Client: The target is a DUF2004 domain-containing protein from Clostridiaceae: MLDKNTIIQNLQNEGLDEIDEIEYDDEDVIVLNFFYTFDETELDAARQFANDNAEEEKTEDEWYEECFLPYLTDMAADNIKDIVDEIGEKFDLEGEFILYEMDRDYHDQCECILVLTKKGKDVDIEQILEEIEQ

The starting nanobody, numbered sequentially, is: EVQLLESGGGEVQPGGSLRLSCAASGFSVRNSLLHWYRQAPGKQREWVSTIFLKSKTPYASSVKGRFTISRDNAKNTLYLQMSSLRAEDTAVYYCAKQTPVGGSEPGDLYWGQGTLVTVKP

This is the structural model for those sequences.
């Protein structure tokens, strides 16, 4: 049996915000929904990356859609992966997650779904997402 | 298949109100990340509001305090309540369903066909 409360507490201690469980009908699977919140240092790094890499003749669209937002998404994904890998080793779990794209006008937070399972259990995160959206 | 159908657009006087609806099929609005966007003639499409799976509802600064996004899970419908409408709110309004990161192209959103809102000068 997975210890959901302890797992959630550990994820919060690693800095993930507003973690809630999405009900899913499988005792060996935990589905969590949370935000990764960017601080100003991370936002400034993304701005600097976009300033350095967007072509001069491109508009704000290239700056945001090809540089700034992908940088933030990649940073969040890298950090979440590290947290999930650490939690997986600690609790003998496997984790898969997805991120939702942010908007150019609202990018302080990235919404995420994390699926945790016992090691060796074969799950399809895309199928689980479809099931929770039904 | 995922489908989104907007309705409720029309002509309105400045200061008036409209409620836009977006009927969803092929998925449940309950656990979906959904948006409203708008596109004025000759302009780029712009984000208006989002409702997250967690039901947090941010708004573009140009509409904050005047527009309210919401959903009705029983009717499987997304809404945009618009009030204190201004001429600059004239646009085609689109609802959209967000797909997870991993799409390789612009349009990782499922879009409706749009509904026209005209605020008369």
């Amino acid at each position: 049996m997975l210890d959901k409360n302890t797992i959630i507490q550990n994820l919060q201690n690693e800095g993930l915000d507003e973690i809630d469980e999405i009900e899913y009908d499988d005792e060996d699977v935990i589905v969590l929904n949370f935000f990764y919140t960017f601080d100003e240092t991370e936002l400034d790094a993304a701005r600097q990356f976009a300033n350095d890499n967007a072509e001069e003749e491109k508009t704000e669209d290239e700056w945001y859609e090809e540089c700034f937002l992908p940088y933030l998404t990649d940073m969040a994904a890298d950090n979440i992966k590290d947290i999930v890998d650490e939690i997986g080793e600690k609790f003998d779990l496997e984790g898969e997650f997805i991120l939702y794209e942010m908007d150019r006008d609202y990018h302080d937070q990235c919404e995420c779904i994390l699926v945790l399972t016992k090691k060796g259990k074969d799950v399809d995160i895309e199928q689980i997402l479809e099931e929770i959206e039904q | 298949e995922v489908q989104l159908l907007e309705s409720g657009g029309g002509e309105v006087q400045p200061g008036g109100s409209l409620r836009l609806s977006c009927a969803a099929s092929g998925f449940s609005v309950r656990n979906s990340l959904l948006h409203w966007y708008r596109q004025a003639p000759g302009k780029q499409r712009e984000w208006v509001s989002t409702i997250f799976l967690k039901s947090k509802t941010p708004y573009a600064s140009s509409v904050k305090g005047r527009f309210t996004i919401s959903r009705d899970n029983a009717k499987n419908t997304l809404y945009l309540q618009m009030s204190s409408l201004r001429a600059e709110d004239t646009a085609v309004y689109y609802c959209a369903k967000q797909t997870p990161v991993g799409g390789s192209e612009p349009g990782d959103l499922y879009w409706g066909q749009g509904t026209l809102v005209t605020v008369k000068p």

Consultant: All structures and binding outcomes here are computed predictions, not measurements.

Client: Binder Thr99, in CDR3, only grazes target Tyr100. Is the T99I variant predicted to lose affinity?

Consultant: Yes, predicted affinity drops. No reliable pose emerges, so contacts cannot explain why.

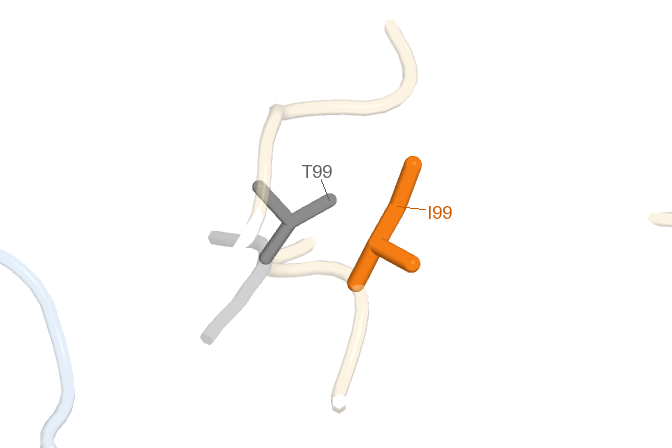
T99I, with the old side chain gray and the new one orange; target residues, otherwise blue, are too distant to appear. In every panel, a dashed line is a polar contact in that particular model; the text goes by what most predictions agree on, which may be fewer bonds.

Client: Binder Leu33, in CDR1, rests against target Tyr100. Is binding better after L33Y, or not?

Consultant: It is predicted to be far worse. There is no trustworthy pose, though a bulky ring may simply not fit here.

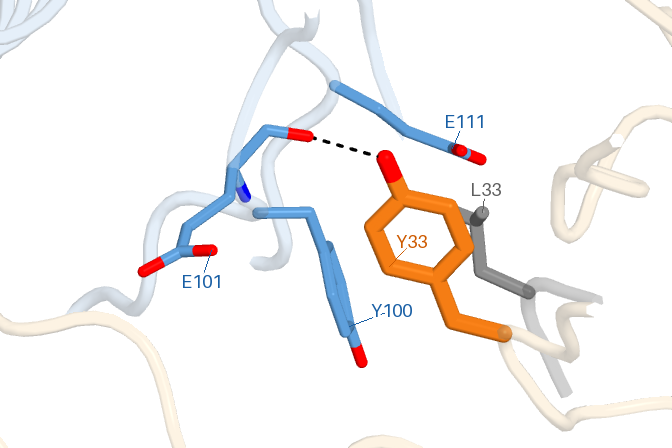
L33Y beside target Tyr100, Glu101 and Glu111.

Client: In CDR2, binder Leu53 contacts target Tyr100, Glu111 and Ile113, and its backbone hydrogen-bonds to Glu111. Does L53I help or hurt?

Consultant: It helps predicted binding and becomes the current lead. Ile53 keeps the backbone bond and meets target Asn33, Tyr100 and Glu111. Binder Lys54 gains contact with target Phe34, while binder Gln44 loses its hydrogen bond to target Asp61. A hydrophobic side chain branching nearer the backbone may fit these target strands better.

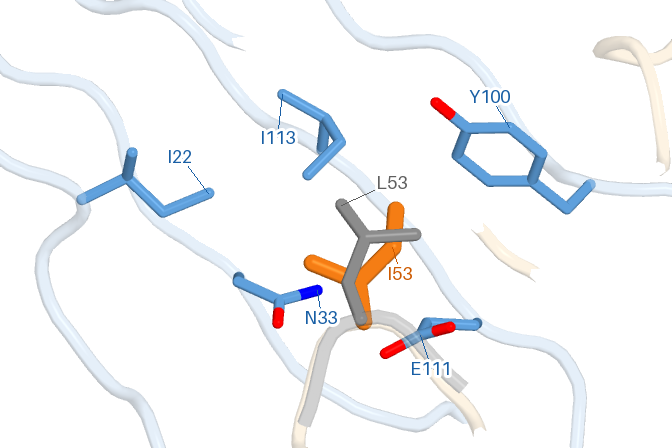
L53I among target Ile22, Asn33, Tyr100, Glu111 and Ile113.

Client: Binder Gly102, in CDR3, has no lasting target contact. Is binding diminished in the G102I variant?

Consultant: No, modelled binding is enhanced, and G102I joins L53I in the current lead. Ile102 leans on Glu126 in a target helix, probably covering surface that glycine cannot reach. Binder Lys56 also gains a salt bridge to target Glu18, and binder Gln98 trades packing against target Glu101 for a hydrogen bond to its backbone.

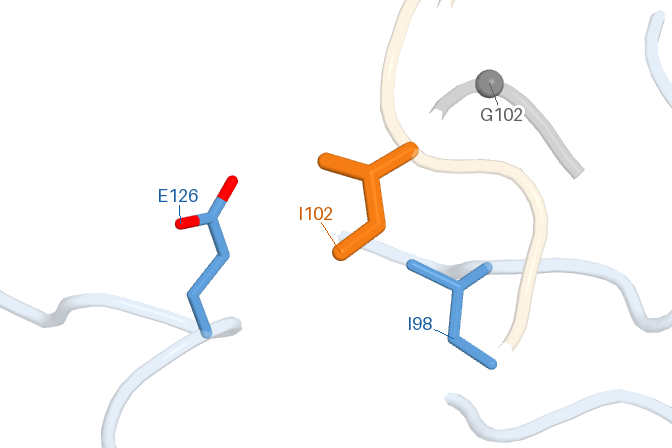
G102I near target Ile98 and Glu126.

Client: Describe the change in predicted affinity from L33K, which replaces the binder leucine lying against target Tyr100.

Consultant: Predicted affinity falls sharply, with no dependable pose. Burying a charge at a hydrophobic contact is plausibly costly.

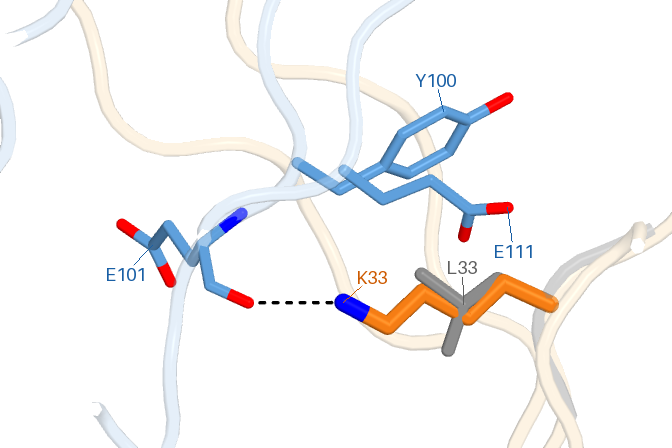
L33K beside target Tyr100, Glu101 and Glu111.

Client: Back at binder Thr99, which brushes target Tyr100, does the T99V variant lose affinity?

Consultant: Yes, it is predicted to. Val99 touches that tyrosine just as lightly. The backbone of binder Gly107 gains a hydrogen bond to target Glu101, but binder Gln98 loses its own. Valine nearly matches threonine in shape, which suggests the hydroxyl matters.

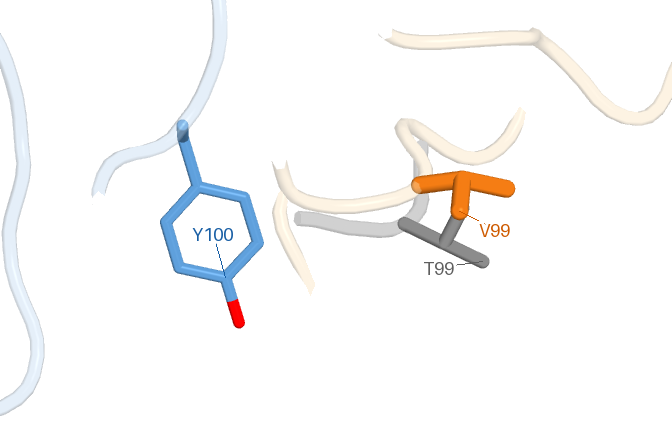
T99V near target Tyr100.

Client: T99W puts a large ring at that same glancing contact. Is binding better, or not?

Consultant: Not better; computed binding is worse. Trp99 still only skims target Tyr100, and the same hydrogen bond exchange occurs. With isoleucine, valine and tryptophan all behind, a small polar residue may best support this loop.

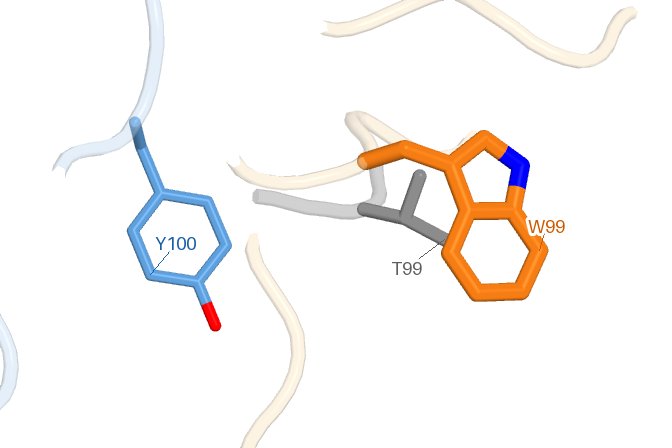
T99W near target Tyr100.

Client: Binder Pro100, in CDR3, sits against target Ile98 and Tyr100. Does P100M help or hurt?

Consultant: It hurts predicted binding badly. Met100 keeps both partners and adds target Leu129 and Glu133. However, binder Tyr37 and Gln98 lose their hydrogen bonds to target Asp103 and Glu101, and binder Trp47 leaves target Tyr106. Proline's rigidity may keep the wider interface aligned.

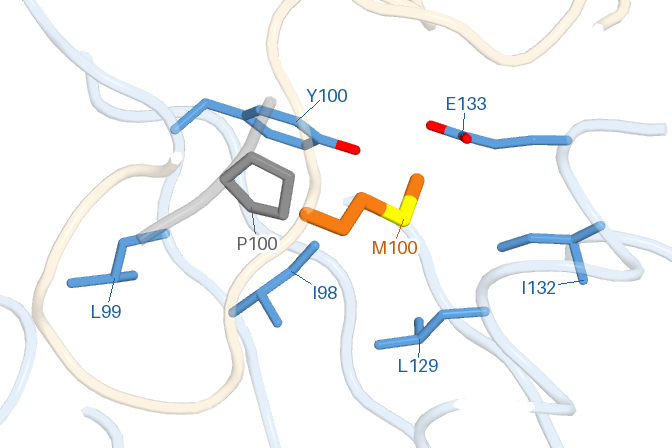
P100M among target Ile98, Tyr100, Leu129 and Glu133.

Client: Binder Phe52, in CDR2, nestles against target Phe35, Tyr106 and Glu111. Is binding diminished in the F52L variant?

Consultant: Yes, greatly diminished in the prediction, and no convincing pose remains. Leucine probably cannot replace a broad, flat ring among aromatic neighbours.

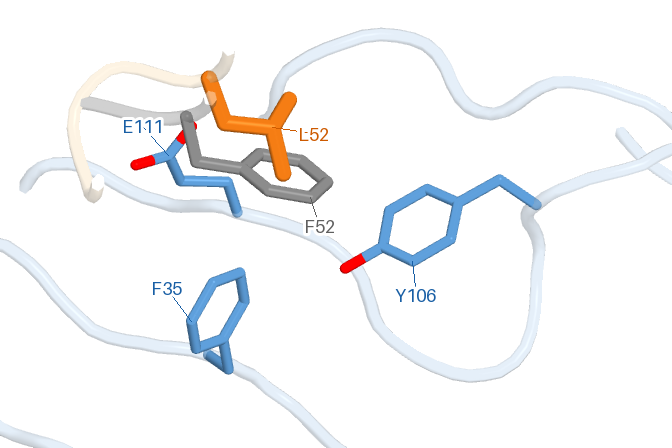
F52L beside target Phe35, Tyr106 and Glu111.

Client: Binder Pro106, in CDR3, scarcely reaches target Glu101. Describe the change in predicted affinity from P106I.

Consultant: Predicted affinity falls steeply. Ile106 does press against that glutamate, but binder Lys56 loses its salt bridge to target Glu18, and binder Gln98 its bond to the target backbone. Those losses may outweigh the added packing.

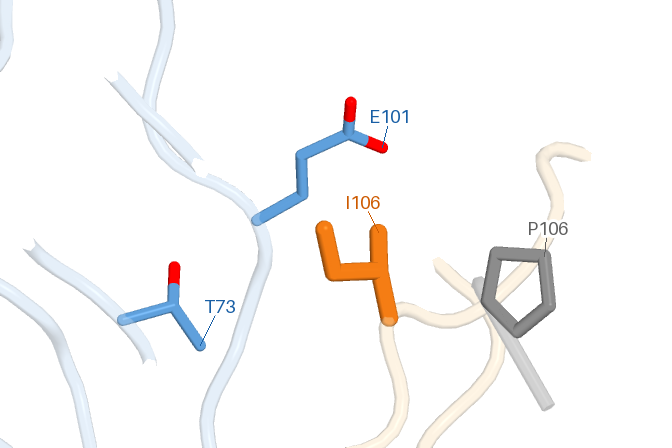
P106I near target Thr73 and Glu101.

Client: Binder Ile53 contacts target Asn33, Tyr100 and Glu111. Does the I53K variant lose affinity?

Consultant: Yes, a large loss is predicted, without a credible pose. Despite the nearby glutamate, this site seems to prefer a compact hydrophobic side chain.

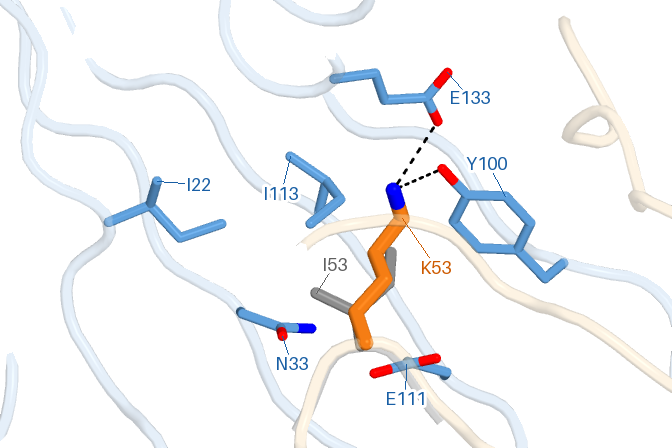
I53K among target Asn33, Tyr100, Glu111 and Ile113.

Client: P106R replaces the binder proline that grazes target Glu101. Is binding better, or not?

Consultant: It is expected to be worse, although Arg106 forms salt bridges with target Glu65 and Glu101. The same binder Lys56 and Gln98 links vanish as with isoleucine, so proline probably contributes by shaping CDR3.

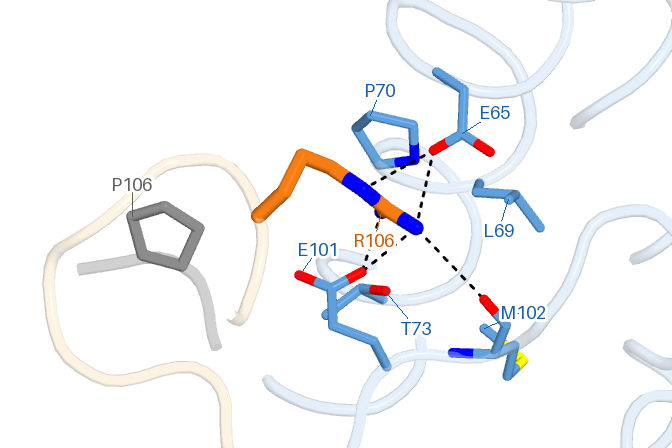
P106R near target Glu65, Thr73 and Glu101.

Client: Binder Lys54, in CDR2, touches target Glu18, Asn33, Phe34 and Phe35. It forms a salt bridge with target Asp20 and hydrogen-bonds to Glu18's backbone, while its own backbone bonds to target Asn33 and Glu111. Does K54S help or hurt?

Consultant: It helps modelled binding and enters the current lead. Ser54 retains only the Phe35 contact and the backbone bond to Glu111, and binder Ile53 leaves target Asn33. Meanwhile, binder Gln98 settles against target Tyr100, and the backbone of binder Gly107 bonds to target Glu101. A smaller residue may let CDR3 seat better, though the local contacts alone do not explain the gain.

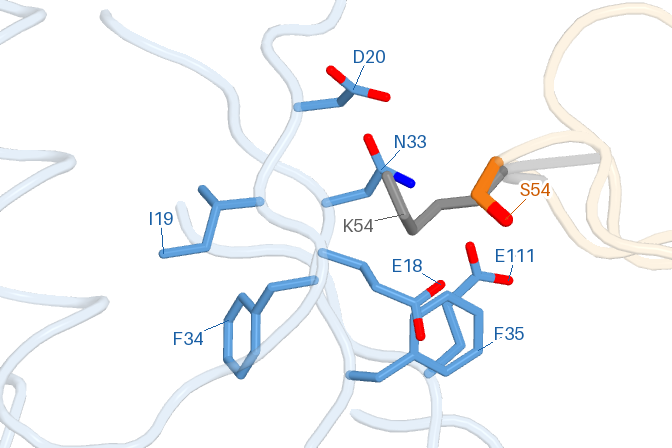
K54S among target Glu18, Asp20, Asn33, Phe35 and Glu111.

Client: In this lead, binder Leu33 still rests on target Tyr100. Is binding diminished by L33K here?

Consultant: Yes, predicted binding is severely diminished. Lys33 keeps the contact and hydrogen-bonds to the backbone of target Glu101, but the new binder Gln98 and Gly107 contacts disappear. Both lysine variants and the tyrosine suggest a need for a medium-sized nonpolar residue.

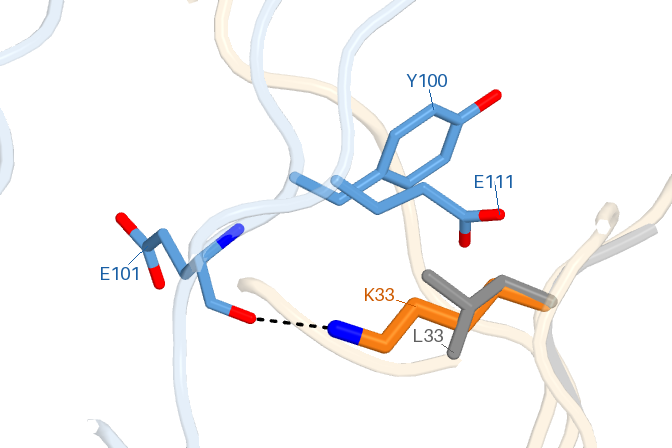
L33K in the Ser54 background, beside target Tyr100, Glu101 and Glu111.

Client: Binder Ser32, in CDR1, lightly touches target Glu133. Describe the change in predicted affinity from S32R.

Consultant: Predicted affinity falls a long way. Arg32 forms a salt bridge with that glutamate, but binder Ser28 loses its hold on target Glu133 and Gln134, and binder Asn31 its bond to the backbone of target Ile132. Arginine's bulk probably displaces this end of the target.

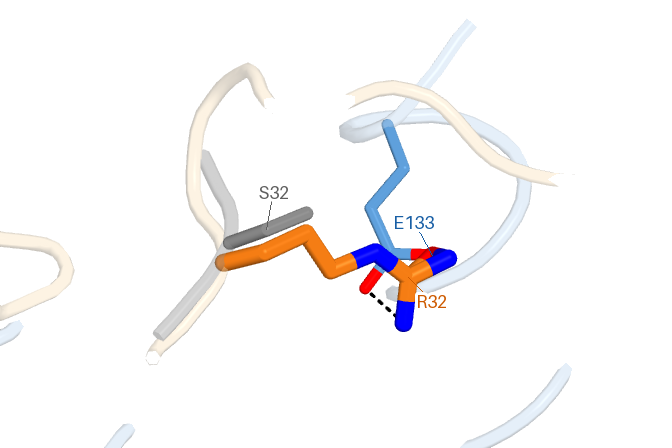
S32R beside target Glu133.

Client: Which design ranks best overall?

Consultant: L53I+K54S+G102I, which has a confidently modelled interface and is predicted to bind far better than the start: EVQLLESGGGEVQPGGSLRLSCAASGFSVRNSLLHWYRQAPGKQREWVSTIFISSKTPYASSVKGRFTISRDNAKNTLYLQMSSLRAEDTAVYYCAKQTPVIGSEPGDLYWGQGTLVTVKP

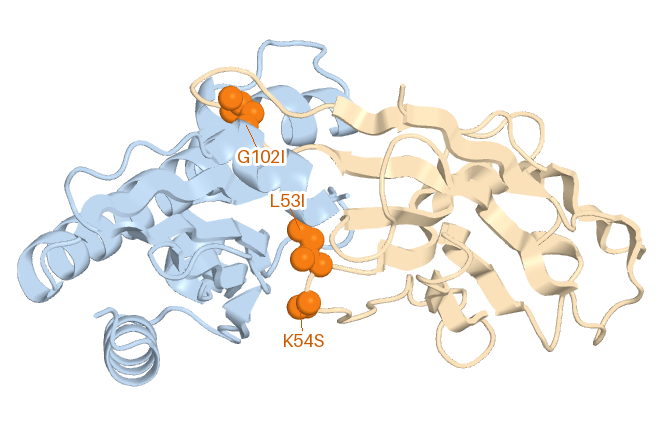
The final complex, with the target pale blue, the binder pale orange and the side chains from L53I+K54S+G102I as orange spheres.

Client: What does this target want from a binder?

Consultant: The predictions favor close hydrophobic packing on its strands: binder Leu33, Ile53 and Pro100 around target Tyr100, and aromatic binder Phe52 against target Phe35 and the loop residue Tyr106. In the binder they also favor small polar residues at 32, 54 and 99, proline at 106, and isoleucine at 102, reaching target Glu126.

Polar links surround that core. Binder Ser28, Asn31, Gln98 and Val101 hydrogen-bond to the target backbone, while binder Lys56 and Lys97 pair with target Glu18 and Glu133. The binder's framework Tyr37 and Trp47 hold the target loop around Asp103.

The predictions argue against lysine at binder positions 33 or 53, extra bulk at 32 or 33, and removing the ring at 52 or the prolines at 100 and 106. Even on this acidic target, a new salt bridge is disfavored where it costs established hydrogen bonds.